The target is a putative glycosyl transferase from Euphorbiaceae.

Target sequence: MAASIPFISALFLLTLISQGHCQCDNVSNFIISQSQTGQKIANKTEWNVTIKNDCLCTRGEIKLDCTGFQNAENTDPSVLKVIGNECLINNGGVLHGFESFSFTYAWYTQFQFKAKDSSVECS

Starting nanobody, numbered sequentially along the chain: EVQLVESGGGVVQPGGSLRLSCVASRIIFSLRNIAWYRQTPGNQRDWLATILPGGSTMYADSVKGRFTVSRDNAKNTVYLQMNSLRPEDTALYYCRDSFTVYWGQGTLVTVSS

Folding the sequences together gives this model.
């Protein structure tokens, strides 16, 4: 029964809750949205993907989980570069607080991107 | 807000040259990747070339060796030098950074004899 040390656990939980409300971490606060551009590439739908940094802190080296990602167009590699199962955004460059970044791809089905890593700079 | 404006298009003969300009306003131009695209009627925009903030360049295979991208940060301008032009290079040419969700009007290049 671990009831004898509730104070330490509560203090640790409060610091975690406070950090989660006030600041983003390496994967949080990315808003990823997609819309069809209306174009087709070899009968594959083209999608415009917008990634918003919904955090005051600057984010860099942003990586998405791209496991299973396929793309039929020549997307600008400085915008989206596939490295193994990851995609590097903006050639590792930064998104300042609340900035948005966009790229396109084309495939038979919509791919669901998830943030996988970033650097976070809040100063 | 951010505005990129293309210019320098025109009519040239096959084998000729043109230099396009992309002028930026209201951005920290030296910190942006700037890319050139082109579009023919009924087709998607094709990526052609990108110049990074440090001056490194990337090219699509279709234009490598014929097109050169360069930047002049003092003038907030990126150039696309197009040499050995072919009729298939006829298109509307655009510049863009990835922070801009909209395309400008572009500049028309026509390569015909």
């Amino acid at each position: 029964m671990a009831a004898s040390i509730p104070f330490i656990s509560a203090l640790f939980l409060l610091t975690l809750i406070s950090q989660g409300h006030c600041q983003c971490d390496n994967v949080s606060n990315f808003i990823i949205s997609q819309s069809q551009t209306g174009q087709k590439i070899a009968n594959k739908t083209e999608w415009n993907v917008t990634i918003k940094n919904d955090c005051l802190c600057t984010r860099g080296e942003i990586k998405l989980d791209c496991t299973g990602f396929q793309n039929a167009e020549n997307t600008d590699p400085s915008v989206l570069k596939v490295i193994g199962n990851e995609c590097l955004i903006n050639n590792g460059g930064v998104l300042h607080g609340f900035e948005s970044f966009s790229f396109t791809y084309a495939w038979y089905t919509q791919f669901q991107f998830k943030a996988k890593d970033s650097s976070v700079e809040c100063s | 807000e951010v505005q990129l404006v293309e210019s320098g298009g025109g009519v040239v003969q096959p084998g000729g040259s043109l230099r396009l300009s992309c002028v930026a306003s209201r951005i920290i131009f030296s910190l942006r990747n700037i890319a050139w695209y082109r579009q023919t009627p009924g087709n998607q925009r094709d990526w052609l070339a990108t110049i990074l903030p440090g001056g490194s360049t990337m090219y699509a295979d279709s234009v490598k060796g014929r097109f050169t991208v360069s930047r002049d940060n003092a003038k907030n301008t990126v150039y696309l030098q197009m040499n050995s032009l072919r009729p298939e290079d006829t298109a509307l040419y655009y510049c863009r950074d990835s922070f801009t969700v909209y395309w400008g009007q572009g500049t028309l290049v026509t390569v015909s004899s």

Every structure and every effect on binding described here comes from computation rather than experiment.

The first trial modifies the binder through L52→Y and F99→Y, and its predicted affinity falls. In the template, the starting design, L52 of CDR2 only grazes target S78 and N91, while F99 of CDR3 rests against target L95, E99 and F101. The variant cannot be placed reliably on the target. A new hydroxyl may suit that largely nonpolar patch poorly, but either tyrosine could be responsible.

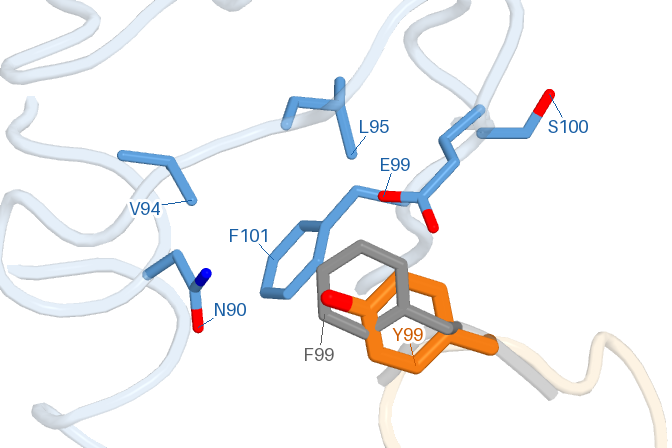
F99→Y near target L95, E99 and F101, with the old side chain in gray, the new one in orange and target residues in blue. These views use one predicted model apiece and draw its polar contacts as dashes; the description keeps to bonds found in a majority of the models.

Should the binder carry N33→F, its affinity is expected to fall sharply. N33, in CDR1, hydrogen-bonds to target N90. A phenyl ring cannot make that bond and needs more room, which may explain why no dependable binding mode emerges.

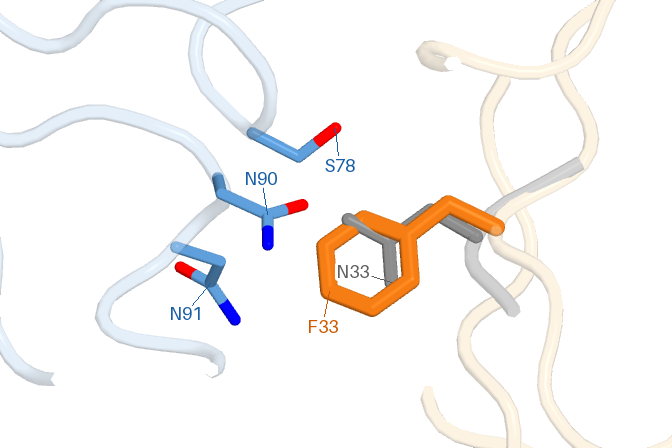
N33→F near target S78, N90 and N91.

The next change is T50→A with L52→S, and the modelled hold on the target is much looser. T50, in CDR2, hydrogen-bonds to target D76, and alanine has no hydroxyl to offer that carboxylate. This seems a likelier cause than shortening the marginal L52, though the edits come together and the variant's placement is uncertain.

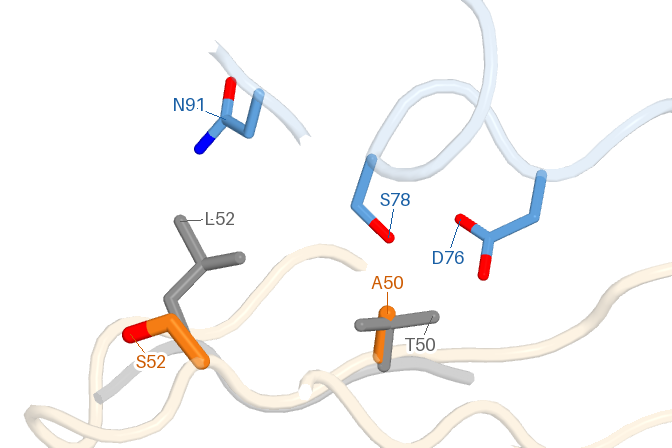
T50→A and L52→S near target D76, S78 and N91.

Here is what R96→Y with S98→G does in CDR3: it greatly lowers predicted affinity. The template's R96 just brushes target S102, while its S98 lies against target F101 and shares a backbone hydrogen bond with S102. The variant has no trustworthy position, and the cost cannot be assigned to either edit.

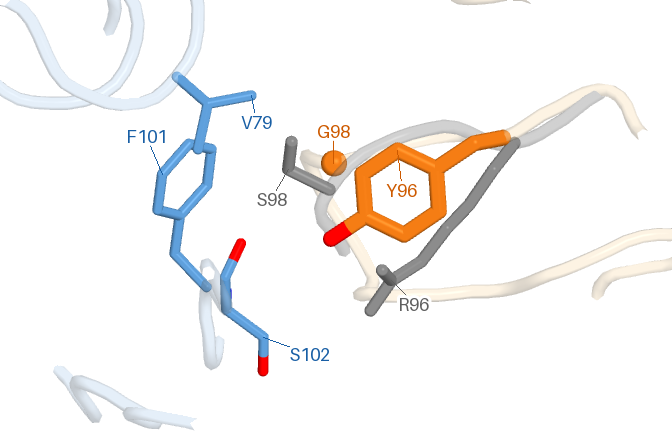
S98→G and R96→Y near target V79, F101 and S102, with the variant laid onto the template's pose.

In the S98→D variant, computed recognition of the target is far poorer than in the template, and the binding mode is unresolved. Aspartate would put a charge beside the ring of target F101, where shedding water is probably costly.

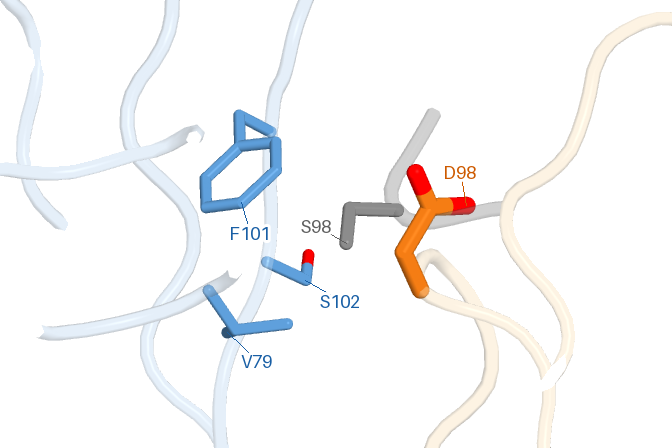
S98→D near target V79, F101 and S102.

Through R96→K and S98→L, the binder loses much of its predicted affinity and can no longer be docked with confidence. Lysine keeps the positive charge near target S102, and leucine is chemically a reasonable partner for target F101. Leucine's bulk may be the trouble, or arginine may do something lysine cannot.

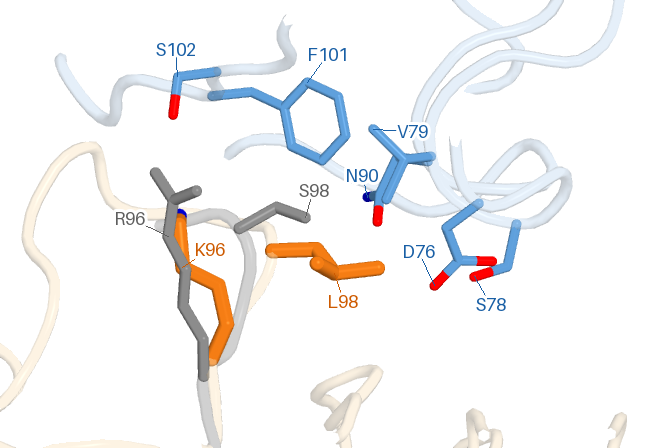
S98→L and R96→K near target V79, F101 and S102.

Should the binder carry L52→V and S98→T, its modelled affinity drops steeply. Both edits are modest: valine trims a residue at the rim, and threonine adds one methyl beside target F101. Yet the complex becomes uncertain, perhaps because position 98 has little room for a branch.

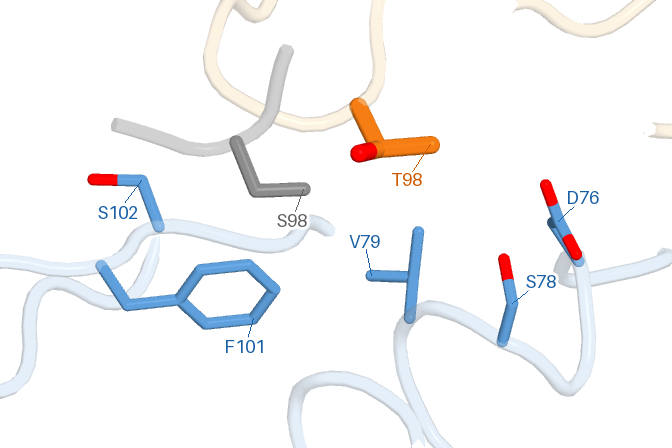
S98→T near target V79, F101 and S102.

The change is now R96→N alone, and the predicted hold is far looser, with no clear binding mode. The arginine's faint contact with target S102 does not explain so large a loss. Its length or charge may support the binder's own CDR3, and its replacement could account for the earlier paired losses too.

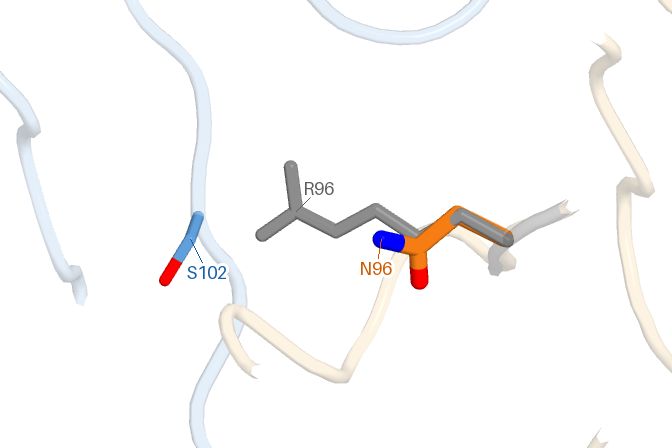
R96→N near target S102, with the variant laid onto the template's pose.

Together, T50→L and S98→Y lower computed affinity severely. Leucine gives up the hydrogen bond to target D76, and tyrosine puts a large ring where a small serine meets target F101. Either could be what leaves the variant without a reliable placement.

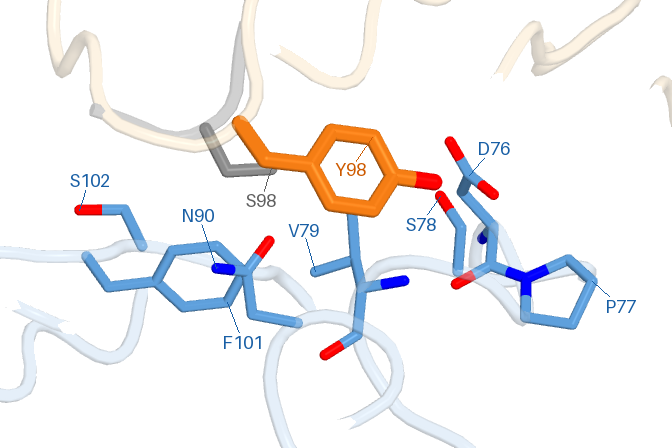
S98→Y near target V79, F101 and S102, with the variant laid onto the template's pose.

In the variant with M58→R and F99→L, predicted recognition is much poorer than in the template. M58, in CDR2, leans on target S78, and arginine brings a charge there. Leucine keeps position 99 hydrophobic but lacks the flat ring that meets target L95 and F101. With the pose in doubt, the two effects cannot be separated.

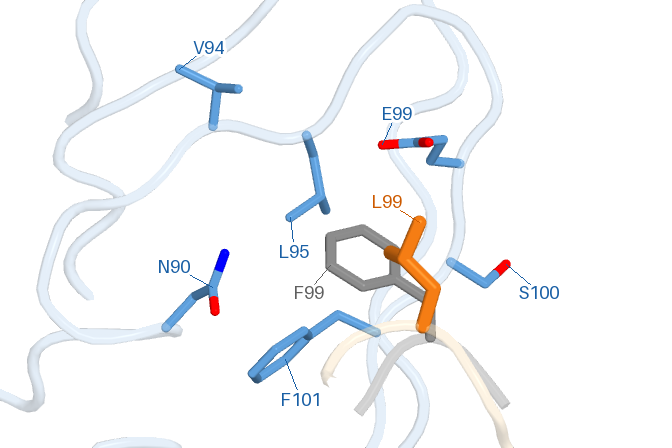
F99→L near target L95, E99 and F101, with the variant laid onto the template's pose.

The binder is next modified through I28→L in CDR1 and T100→N in CDR3, and its predicted affinity rises. Neither position touches the target consistently, before or after. Binder F99, however, now also reaches target N90, suggesting an indirect adjustment of the loops. Both edits enter the template.

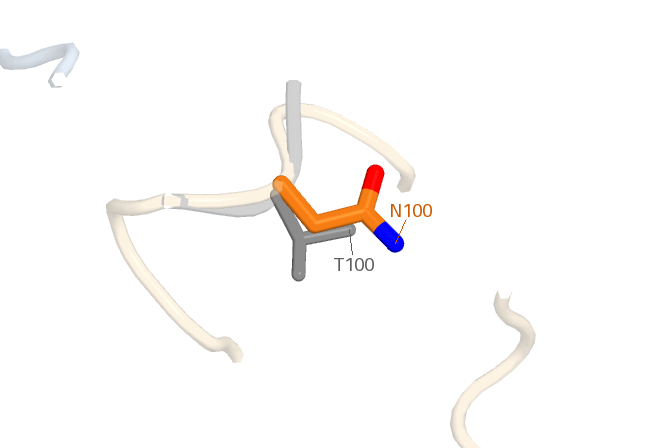
T100→N, with no target residue close enough to be drawn.

Should this template carry T50→I and R96→I, its affinity is expected to fall a long way. T50 both hydrogen-bonds to target D76 and nestles against it, and isoleucine keeps the branched shape without the hydroxyl. The arginine near target S102 goes too. The variant finds no convincing pose, as with every earlier replacement at either position.

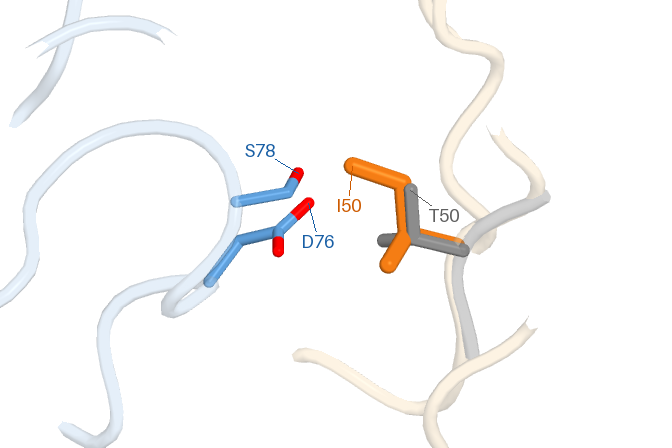
T50→I near target D76 and S78, with the variant laid onto the template's pose.

The following change is F29→V in CDR1 with G54→D in CDR2, and the modelled hold is tighter. Old and new residues alike make no lasting contact with the target. Binder N33 gains a hydrogen bond to the backbone of target S78, while binder T50 loses its close packing against target D76. A shift in how the loops sit is a plausible cause, and both edits are kept.

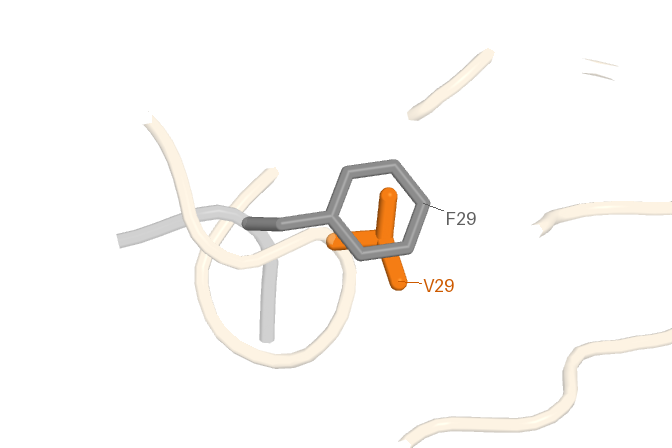
F29→V, with the old binder laid onto the new pose and no target residue close enough to be drawn.

Introducing A35→W and F99→Y cuts predicted affinity heavily and leaves the pose uncertain. A35, in CDR1, only skims target D76, and tryptophan could crowd that spot. Tyrosine again adds a hydroxyl to the ring that contacts target N90, L95, E99 and F101. Both variants containing it fare poorly, but neither tests it alone.

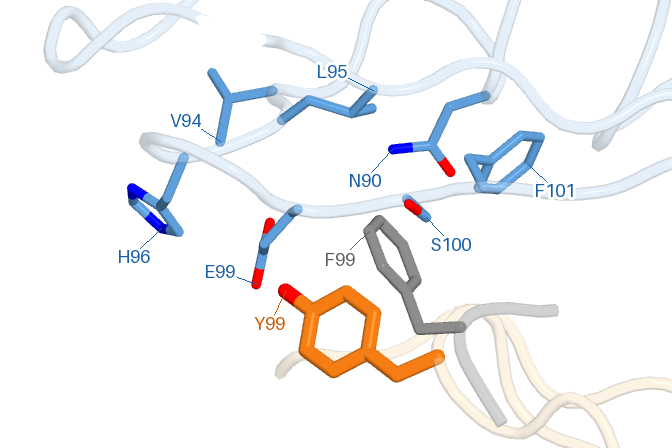
F99→Y near target N90, L95, E99 and F101, with the variant laid onto the template's pose.

In the variant with S98→V and F99→Q, computed recognition is far poorer than in the template. Position 98 trades its contact with target F101 for one with V79. Glutamine keeps only target F101 from the phenylalanine's broad patch, and binder N33 loses its hydrogen bonds to target S78 and N90. The CDR3 edits thus appear to disturb CDR1's grip as well.

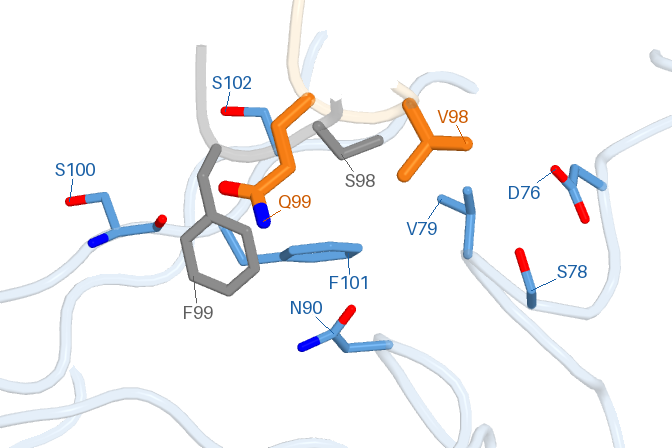
F99→Q and S98→V near target V79, N90 and F101.

Through S98→G alone, the binder gains predicted affinity. Where serine presses on target F101, glycine makes only light contact with target V79, F101 and S102. Three binder residues gain hydrogen bonds: N33 to target S78, and framework Y37 and Q44 to the backbones of target D76 and A72, respectively. Binder M58 loses its contact with target S78.

Removing the side chain may let the surfaces settle together, which fits the poor showing of variants with larger residues here. It also casts suspicion on R96→Y in the earlier glycine pair, although the template has changed since. G98 is carried forward.

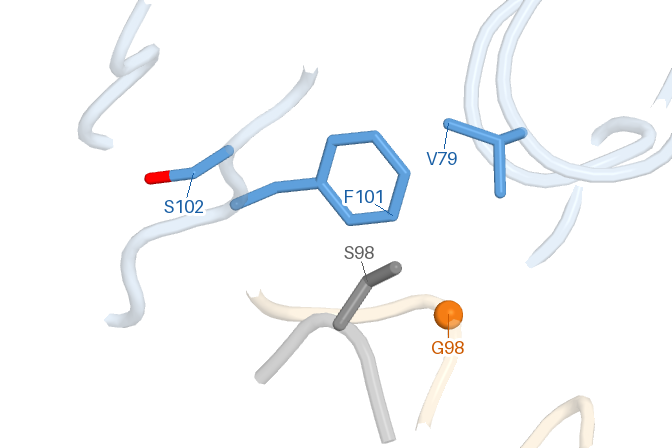
S98→G near target V79, F101 and S102.

Should the binder carry G98→N and F99→R, its predicted affinity falls steeply. The new contacts look attractive: N98 hydrogen-bonds to target N90 and touches F101, and R99 forms a salt bridge with target E99. But the template's F99 covers target N90, L95 and F101 and makes a backbone hydrogen bond with S102, and arginine keeps none of this. Binder N33 also loses its bonds to target N90 and the S78 backbone, and binder Y37 its bond to target D76. The new polar pairs apparently cannot repay those losses.

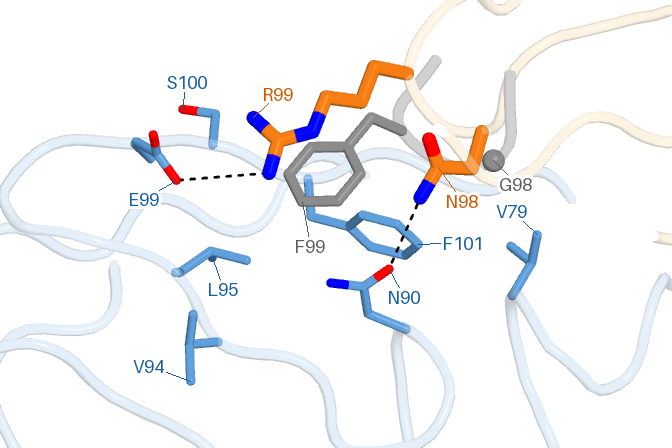
F99→R and G98→N near target N90, L95, E99 and F101.

With the change to R96→K and G98→R, the computed hold is much looser and the binding mode indeterminate. In this template R96 lightly touches target T104. Lysine alters that contact, while arginine at 98 probably overfills the space beside target V79 and F101. Either edit could be enough.

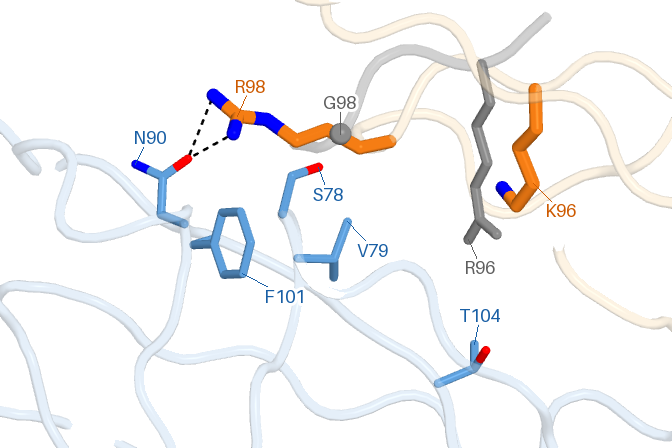
G98→R and R96→K near target V79, F101 and T104.

Here is what I34→M in CDR1 with V101→G in CDR3 does: it raises predicted affinity. Position 34 stays clear of the target. Binder V101 lies against target N48, S102, F103 and T104, and glycine gives up all those contacts. In exchange, binder M58 returns to target S78, and binder N100 hydrogen-bonds to the backbone of target S100. A more pliable CDR3 may seat itself better, though methionine could contribute from within the fold. Both edits are kept.

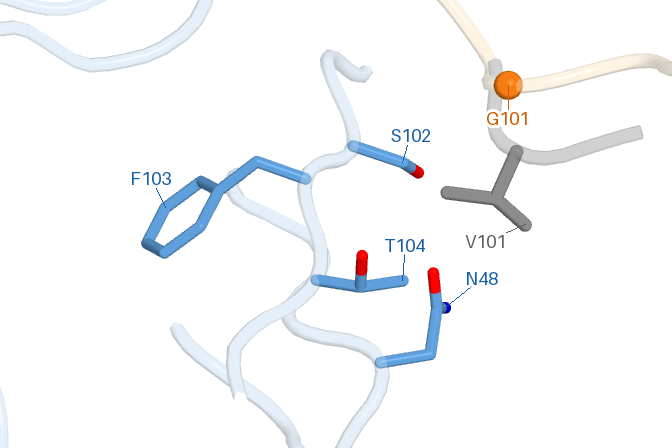
V101→G near target N48, S102, F103 and T104.

This design is the best overall. It carries I28→L, F29→V, I34→M, G54→D, S98→G, T100→N and V101→G, has a confidently modelled interface, and is predicted to bind far better than the start.

Final sequence: EVQLVESGGGVVQPGGSLRLSCVASRILVSLRNMAWYRQTPGNQRDWLATILPDGSTMYADSVKGRFTVSRDNAKNTVYLQMNSLRPEDTALYYCRDGFNGYWGQGTLVTVSS

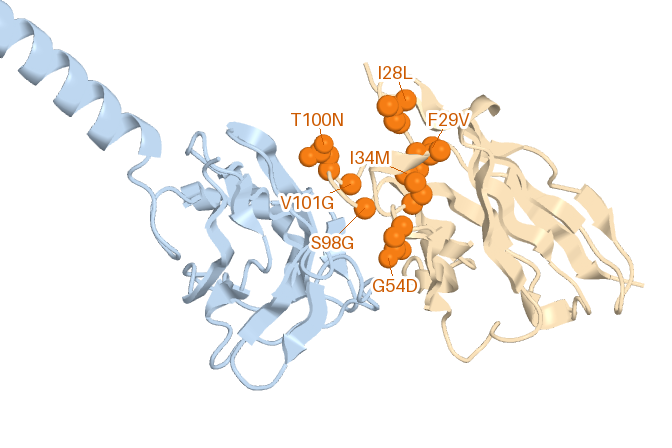
The final complex, with the target in pale blue, the binder in pale orange and side chains that differ from the start as orange spheres.

For this target, the predictions favor a binder that keeps phenylalanine at 99, with its ring against target N90, L95 and F101 and its backbone bonded to S102. They favor compact hydrogen-bonding side chains at two other positions: asparagine at 33 for target S78 and N90, and threonine at 50 for target D76. Around these, binder W47 and M58 supply nonpolar surface along target D76, P77 and S78, and binder N100 bonds to the backbone of target S100. The framework contributes too, with Q44 meeting target I41 and A72 through N74, and D46 bonding to target N74.

The predictions also favor glycine at binder position 98 and retaining arginine at 96, despite its scant contact. Glycine at 101 and the other retained edits are supported only in pairs. The things to avoid are bulk or charge at 98, nonpolar replacements at 33 and 50, and giving up the ring at 99, even for a salt bridge, though much of this evidence also comes from paired edits. The predicted gains come from keeping the main anchors and altering nearby loop residues, which seems to let the binder form more hydrogen bonds with the target.